# A minibinder on the strand edge of a halobacterial guanylyltransferase

The surface this binder covers consists of an exposed β-strand, a neighbouring short helix and several loops, with small hydrophobic patches set among acidic side chains. It belongs to a probable molybdenum cofactor guanylyltransferase from Halobacteria. All structures and changes in binding described here are computed, and none has been checked by measurement.

Target sequence: MVADRGEGQFGSESESESESESKSECEWASSPTGRTAVILAGGYSRRFGDADKAVAELAGTPMIRHVADRLAPVVETVVVNCRAEQRPAIREALADGVDPMFAVDPVPGRGPMSGILTGLRATHTDVVAVVACDMPFVDPDFVSSLFAQLSNADDTVDPEAIVPQLEFRHLQPTQAVYRTQPMIDACERALARGDSRVQDALAELESVVLDEHEVRERTVLESFENVNTQAKLEAVAKRL

Starting minibinder, 65 residues: MARASAERVGSGYLRVVLTRDGEPPRTGLFRYYESADHFHVARFLVDTEAEHRLIVEAIREALAE

Modelled complex:
């Protein structure tokens, strides 16, 4: 991103398109630089039978491809957390699109906190979005707004996580943004205690909880829809 | 034994802390409104109704001044 140079540009290039773009003066603030998205794909797909929901096709496109493509413009890097055996199918699903890094669970099936930790350890940016692979309608503008809120500091508030909570009780830690190292540390402490719920790690952070009112101001609730059964997959495909 | 505290911080946030013996403090930041819904948002910090009541009382004290 180059700084605003403010030079005269009345040459042959004084185009009206430039005026449209220049009216978005905060566009650099929404830049994907320094941001990573971790897509959680390593869970077992018990409600999908023998199929792997990460690569199950929604309207002809693998589920994880929907998520990755929506996140790509918001982040510098995409990390896919998965089981080792999933890697070839996921690589194929993302071919011609995002070129991900893989964060393979050392022990499969250990739950979302373990997958988050594995993914965060593979990131090299200070801030990270965590998104479940079964949320194909994730809203990139909403995720970008979470990153922006994480950067919003004042004298007494320095958030380490921004986490939605829907229906006043359904915390959404798998569509949320975190400071990388604080969240790594919190997950490690929680796991060392034998805790397994992501909220056990979150409670050790300066976590901002966005209630449903605030979420609805920024996105539609359908952006959090989990497509986690074959019946749901078919129903959602009909709407596309 | 559990203890709870809450305070207004920054531009329109409540910081809520639950402390249990032998455990690290559990913390949350919630956008403040002229609404009782804050009590429900703080529920992720707690495992019991007794702990939830401690948090509700701490929030009421912080909102009263």
């Amino acid at each position: 991103m180059v700084a605003d140079r403010g030079e005269g540009q009345f040459g042959s290039e004084s185009e009206s398109e430039s005026e449209s773009e220049s009216k978005s003066e905060c566009e650099w603030a929404s830049s994907p630089t320094g941001r990573t998205a971790v897509i959680l794909a390593g869970g077992y797909s018990r409600r999908f039978g023998d199929a792997d929901k990460a690569v199950a096709e929604l309207a002809g496109t693998p589920m994880i491809r929907h998520v990755a493509d929506r996140l790509a413009p918001v982040v510098e890097t995409v990390v896919v957390n998965c089981r080792a055996e999933q890697r070839p199918a996921i690589r194929e699903a993302l071919a011609d699109g995002v070129d991900p890094m893989f964060a393979v669970d050392p022990v499969p099936g250990r739950g979302p906190m373990s997958g988050i930790l594995t993914g965060l350890r593979a990131t090299h940016t200070d801030v990270v979005a965590v998104v479940a692979c079964d949320m194909p309608f994730v809203d990139p503008d909403f995720v970008s707004s979470l990153f922006a809120q994480l950067s919003n500091a004042d004298d007494t508030v320095d958030p380490e996580a921004i986490v939605p909570q829907l229906e006043f009780r359904h915390l959404q830690p798998t569509q949320a943004v975190y400071r990388t190292q604080p969240m790594i540390d919190a997950c490690e402490r929680a796991l060392a205690r034998g805790d397994s719920r992501v909220q056990d790690a979150l409670a050790e952070l300066e976590s901002v909880v966005l209630d449903e009112h605030e979420v609805r101001e920024r996105t539609v609730l359908e952006s959090f829809e989990n497509v986690n059964t074959q019946a749901k997959l078919e129903a959602v495909a009909k709407r596309l | 034994m559990a203890r709870a505290s809450a305070e207004r911080v920054g531009s329109g946030y409540l910081r809520v802390v639950l402390t249990r013996d032998g455990e690290p403090p559990r913390t949350g930041l919630f956008r403040y409104y002229e609404s009782a819904d804050h009590f429900h948002v703080a529920r992720f910090l707690v495992d019991t109704e007794a702990e939830h009541r401690l948090i509700v009382e701490a929030i009421r004290e912080a909102l009263a001044e």

The binder's third strand pairs with target Ser207 and Val209, while its first helix lies against target Leu171, Ala203 and Val209. Each mutant is built on the incumbent, the best design so far. Substitutions are always in the binder, and the residues they contact are the target's.

## The paired strand and the first helix

The first mutant is Pro25Leu/Arg26Lys/Arg31Lys. Pro25 grazes Ala203 and Glu204, Arg26 rests on Ala203 and forms a salt bridge with Asp200, and Arg31 pairs with Glu214. The prediction is a large regression from the incumbent. No reliable complex emerges, although both charges are conserved, and the cause cannot be assigned to one substitution.

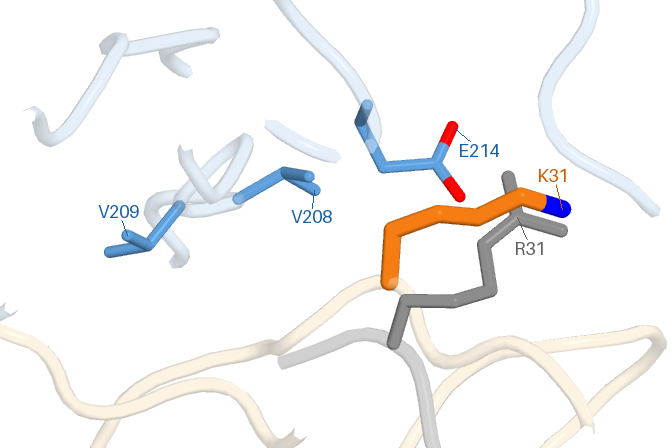
Arg31Lys near target Val208, Val209 and Glu214, with the old side chain gray, the new one orange and target residues blue. These views use one predicted model apiece and draw its polar contacts as dashes; some don't hold up in repeat predictions, and the text doesn't count them.

Ser11Glu/Val41Tyr/Phe44Trp/Leu45Trp alters a loop residue brushing Asp154 and the helix face, where Val41 meets Val209, Leu45 meets Ala203, and Phe44 touches both along with Leu171 and Leu202. Predicted binding trails the incumbent's badly. The binder finds no convincing placement, perhaps because the enlarged side chains cannot all fit.

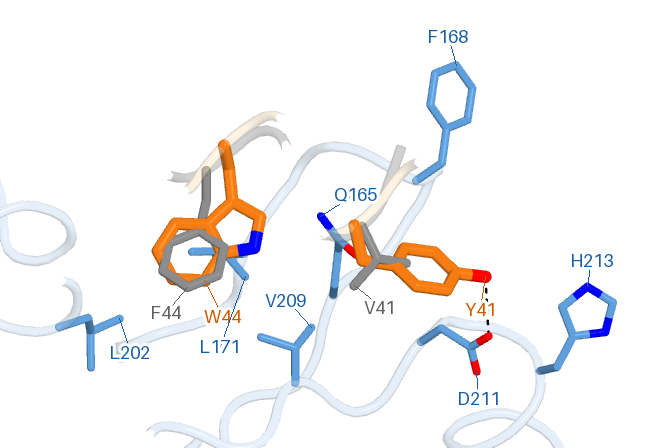
Phe44Trp and Val41Tyr among target Phe168, Leu171, Leu202 and Val209.

Pro25Ala/Arg26Leu/Leu29Glu revisits Pro25 and the Asp200 partner Arg26, and replaces a leucine lying on Glu206 and Val208. Predicted binding worsens sharply. The pose is uncertain, but removing a positive charge and adding a negative one probably suits this acidic surface poorly.

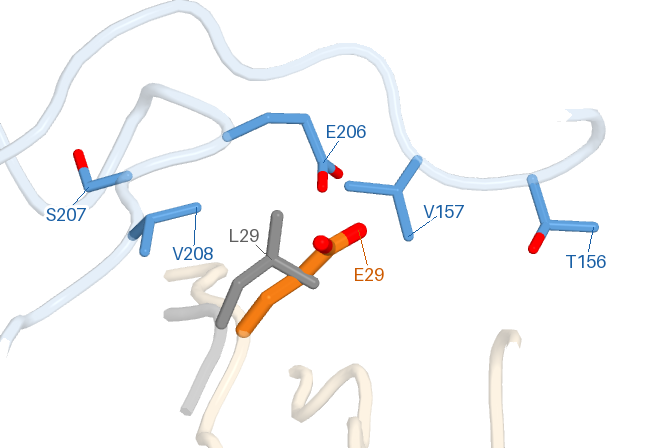
Leu29Glu, superposed on the earlier pose, beside target Val157, Glu206 and Val208.

In Arg15Gln/Pro24Val/Phe30Leu/Tyr33Val, the original residues contact Glu206, Arg193, Val209 and Glu214, respectively. This is a large predicted step back. Without a dependable pose, I can only suspect the combined loss of a salt bridge and aromatic packing.

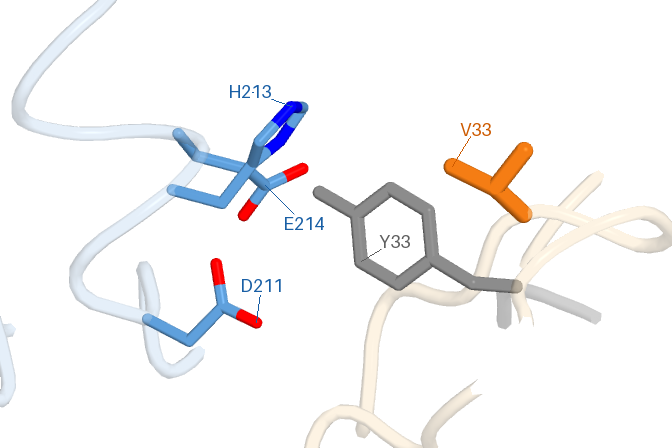
Tyr33Val near target Asp211, His213 and Glu214.

Thr27Lys changes a strand residue whose backbone hydrogen-bonds to Ala203. Predicted binding resembles the incumbent's, so threonine stays. Lysine keeps that bond, lies against Leu205 and forms a salt bridge with Glu206. Exposed ion pairs often gain little once the cost of shedding water is paid.

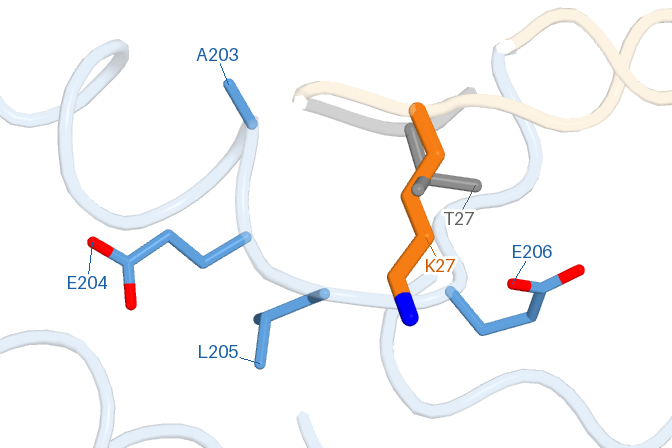
Thr27Lys alongside target Ala203, Leu205 and Glu206.

Leu14Ile/Tyr33Gln/Val41Pro/Glu57Arg changes two residues without steady contacts, plus Tyr33, hydrogen-bonded to Glu214, and Val41, on Val209. Modelled binding worsens. Gln33 bonds to Asp211 instead, and Pro41 only skims Gln165 and Arg169. Phe44 gains Gln199, but Arg26 loses Asp200 and His40 leaves Phe168, suggesting that the binder has shifted.

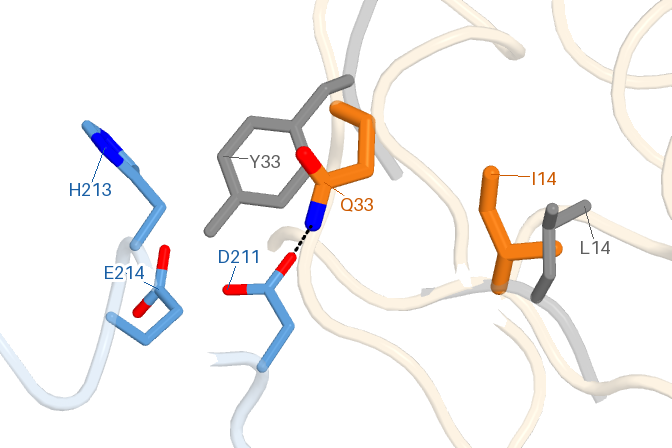
Tyr33Gln and Leu14Ile, with target Asp211, His213 and Glu214.

Arg26Glu/Leu29Gln/Asp47Glu reverses the charge facing Asp200, makes the residue over Val208 polar, and lengthens the acid paired with Arg197. The computed result is a severe regression. No trustworthy pose remains; repulsion from Asp200 and poorer hydrophobic packing are both plausible causes.

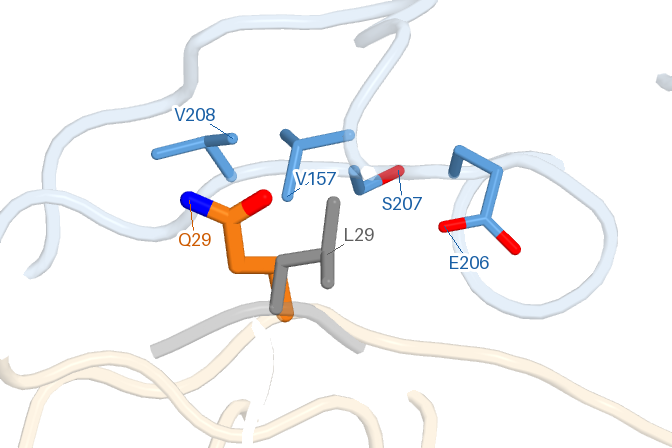
Leu29Gln, superposed on the earlier pose, near target Val157, Glu206 and Val208.

## Around the target's short helix

Leu45Phe changes only the helix residue resting on Ala203. Its predicted binding falls far behind the incumbent's. No credible complex forms, and I infer that this spot has little room for a rigid ring. That could also explain the earlier result with Trp45.

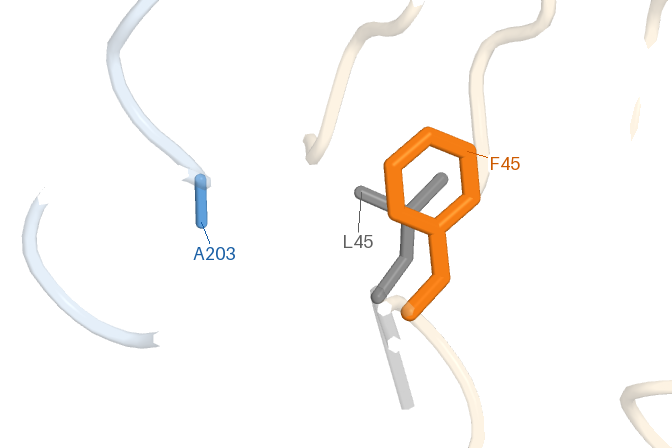
Leu45Phe opposite target Ala203.

Asp47Gln neutralizes the loop residue that pairs with Arg197. Predicted binding holds, and the incumbent is retained. Glutamine makes no lasting contact, so this peripheral salt bridge seems to contribute little.

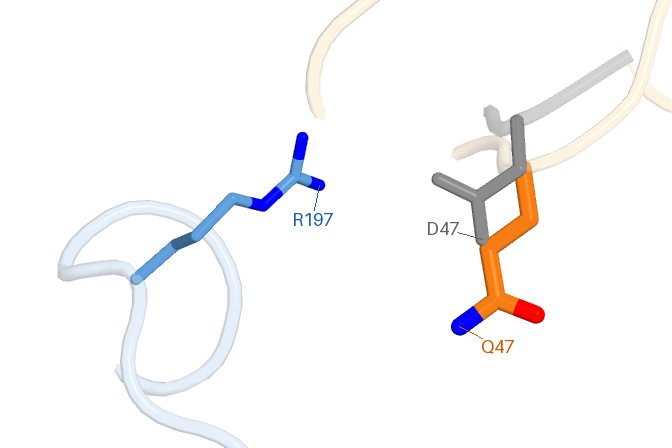
Asp47Gln near target Arg197.

## Along the paired strand

Leu29Met replaces the side chain over Glu206 and Val208, at the position whose backbone bonds to Ser207 and Val209. It is a predicted improvement and becomes the incumbent. Methionine preserves those contacts and extends its packing to Val157 and Ser207, although Phe30 slips off Val209. A flexible, unbranched hydrophobic chain probably follows this surface better.

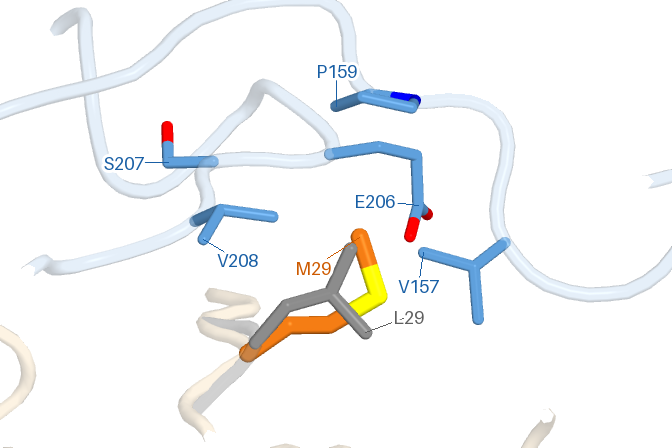
Leu29Met among target Val157, Pro159, Glu206, Ser207 and Val208.

Thr27Lys now returns alongside Met29, again at the backbone link to Ala203. Computed binding is comparable to the incumbent's, and the change is left out. Lysine again reaches Leu205 and Glu206, while Tyr13 gains a hydrogen bond to Gln149 and Phe44 loses Leu202. These changes may offset one another.

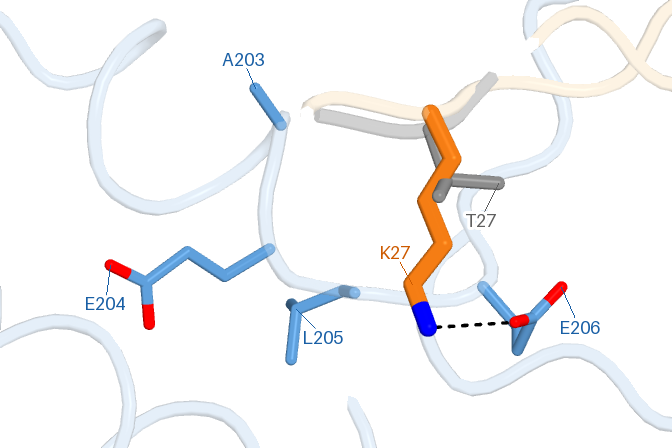
Thr27Lys beside target Ala203, Leu205 and Glu206.

Arg31Asp reverses the charge of the residue paired with Glu214. Predicted binding worsens greatly. The complex is no longer well defined, most likely because a short acid now faces another carboxylate.

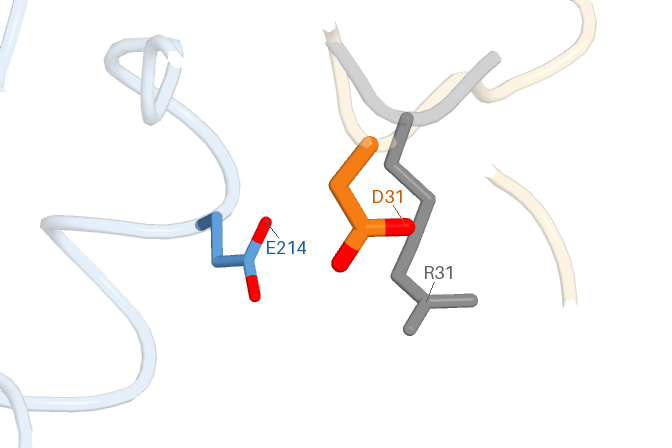
Arg31Asp opposite target Glu214.

Gly28Ala adds a methyl group where the strand just brushes Ser207. The prediction is an improvement, giving a new incumbent. Alanine touches Ser207 and Val209 only lightly, and Arg26 is no longer close to the like-charged Arg193. The contacts explain little, though replacing glycine may steady the strand.

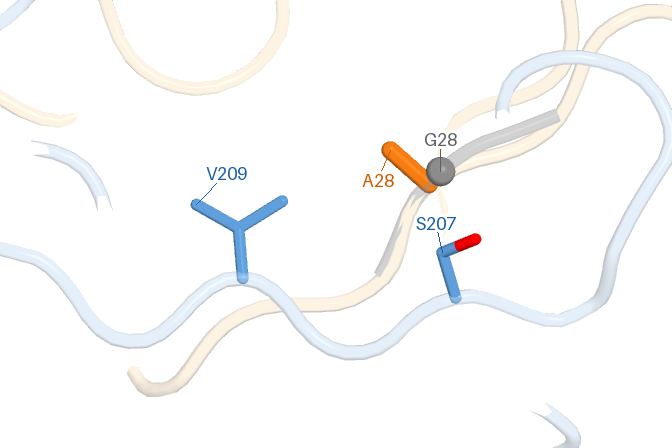
Gly28Ala next to target Ser207 and Val209.

## The strand's flanks and the loop before the helix

Thr27Lys/His40Trp/Glu65Arg changes the residue bonded to Ala203, a loop histidine on Phe168, and the C-terminal residue, which has no steady contact. Predicted binding surpasses the incumbent's, and all three are carried forward. Lys27 pairs with Glu206, Trp40 grazes Gln165 and Phe168, and Arg65 stays clear. Lys27 alone made no difference earlier, and the added positive charge may help against an acidic target, but no substitution can be singled out.

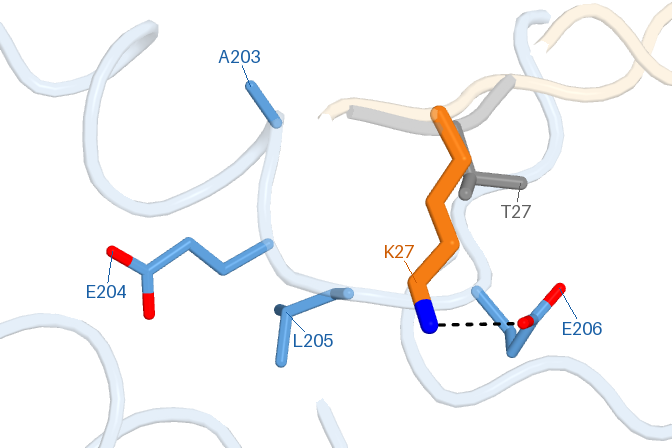
Thr27Lys with target Ala203, Glu204, Leu205 and Glu206.

Arg31Lys/His38Tyr/Val41Trp/Glu57Arg alters the partner of Glu214, the valine that touches Val209 and bonds through its backbone to Gln165, and two residues lacking steady contacts. Modelled binding improves, and this mutant takes over. Lys31 lies against Glu214 without the salt bridge. Trp41 keeps the Gln165 bond and adds a hydrogen bond to Asp211, presumably through its indole NH. Phe30 regains Val209 and Trp40 settles on Phe168, while Phe44 leaves Ala203. Credit belongs to the set, which also shows that Lys31 and Arg57, seen earlier in weaker-ranked mutants, can be accommodated.

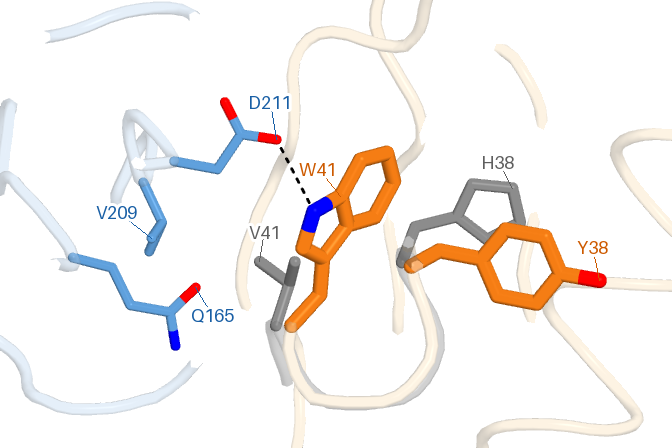
Val41Trp and His38Tyr, with target Gln165, Val209 and Asp211.

Phe30Tyr adds a hydroxyl to the ring lying on Val209. The prediction is essentially no change, so phenylalanine remains. Tyrosine keeps Val209 and hydrogen-bonds to Gln165, whose backbone partner in the binder switches from Trp41 to Trp40. The extra bond may merely replace one to water.

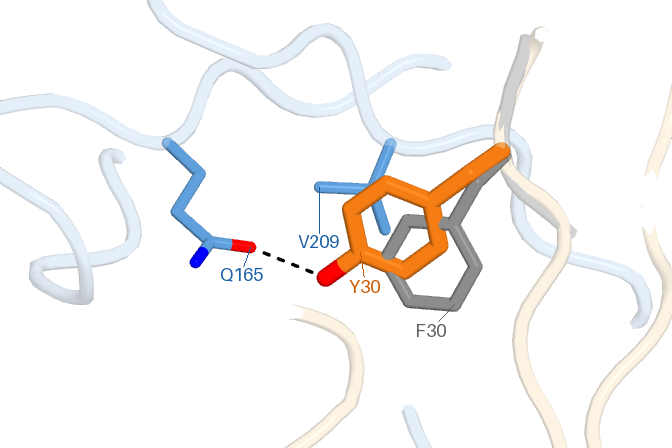
Phe30Tyr beside target Gln165 and Val209.

Tyr33Leu replaces a loop tyrosine that by now hydrogen-bonds to Asp211 and lies against it and His213. Predicted binding trails the incumbent's, and tyrosine is kept. Leucine retains only His213, while Trp41 loses Asp211 and Arg26 loses Asp200. The ring and its hydroxyl apparently help seat the wider interface.

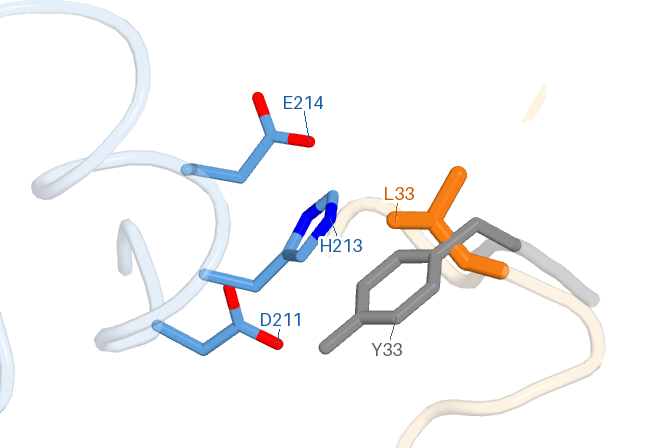
Tyr33Leu near target Asp211, His213 and Glu214.

## The complex as a whole

The best design carries Thr27Lys/Gly28Ala/Leu29Met/Arg31Lys/His38Tyr/His40Trp/Val41Trp/Glu57Arg/Glu65Arg. It is predicted to bind far better than the starting design, with a confidently modelled interface.

Final sequence: MARASAERVGSGYLRVVLTRDGEPPRKAMFKYYESADYFWWARFLVDTEAEHRLIVRAIREALAR

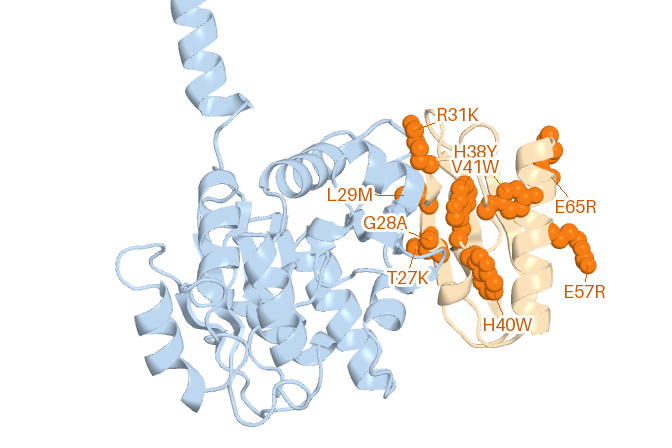
The final complex, with the target pale blue, the binder pale orange and side chains that differ from the start as orange spheres.

## What this surface asks of a binder

The predictions favor a binder strand paired with target Ser207 and Val209, with alanine at binder position 28 and flexible, hydrophobic methionine at 29 covering target Val157 and Val208. Binder position 30 accepts phenylalanine or tyrosine over target Val209. On the helix, the favored design keeps Phe44 against target Leu171 and Val209, and leucine at 45 against target Ala203.

Around this core, the models favor binder Tyr33 donating a hydrogen bond to target Asp211. Binder Trp41 does likewise and Trp40 covers target Phe168, though neither was tested alone. Basic side chains at binder positions 15, 26 and 31 face target Glu206, Asp200 and Glu214. Every mutant replacing Arg26 fares badly, but always with other substitutions. The salt bridges from binder positions 27 and 47 appear optional.

The clearest predicted liabilities are an acid at binder position 31, an aromatic ring at 45 and an aliphatic replacement for Tyr33. Polar residues at 29 and proline at 41 are also suspect, on the weaker evidence of combined substitutions.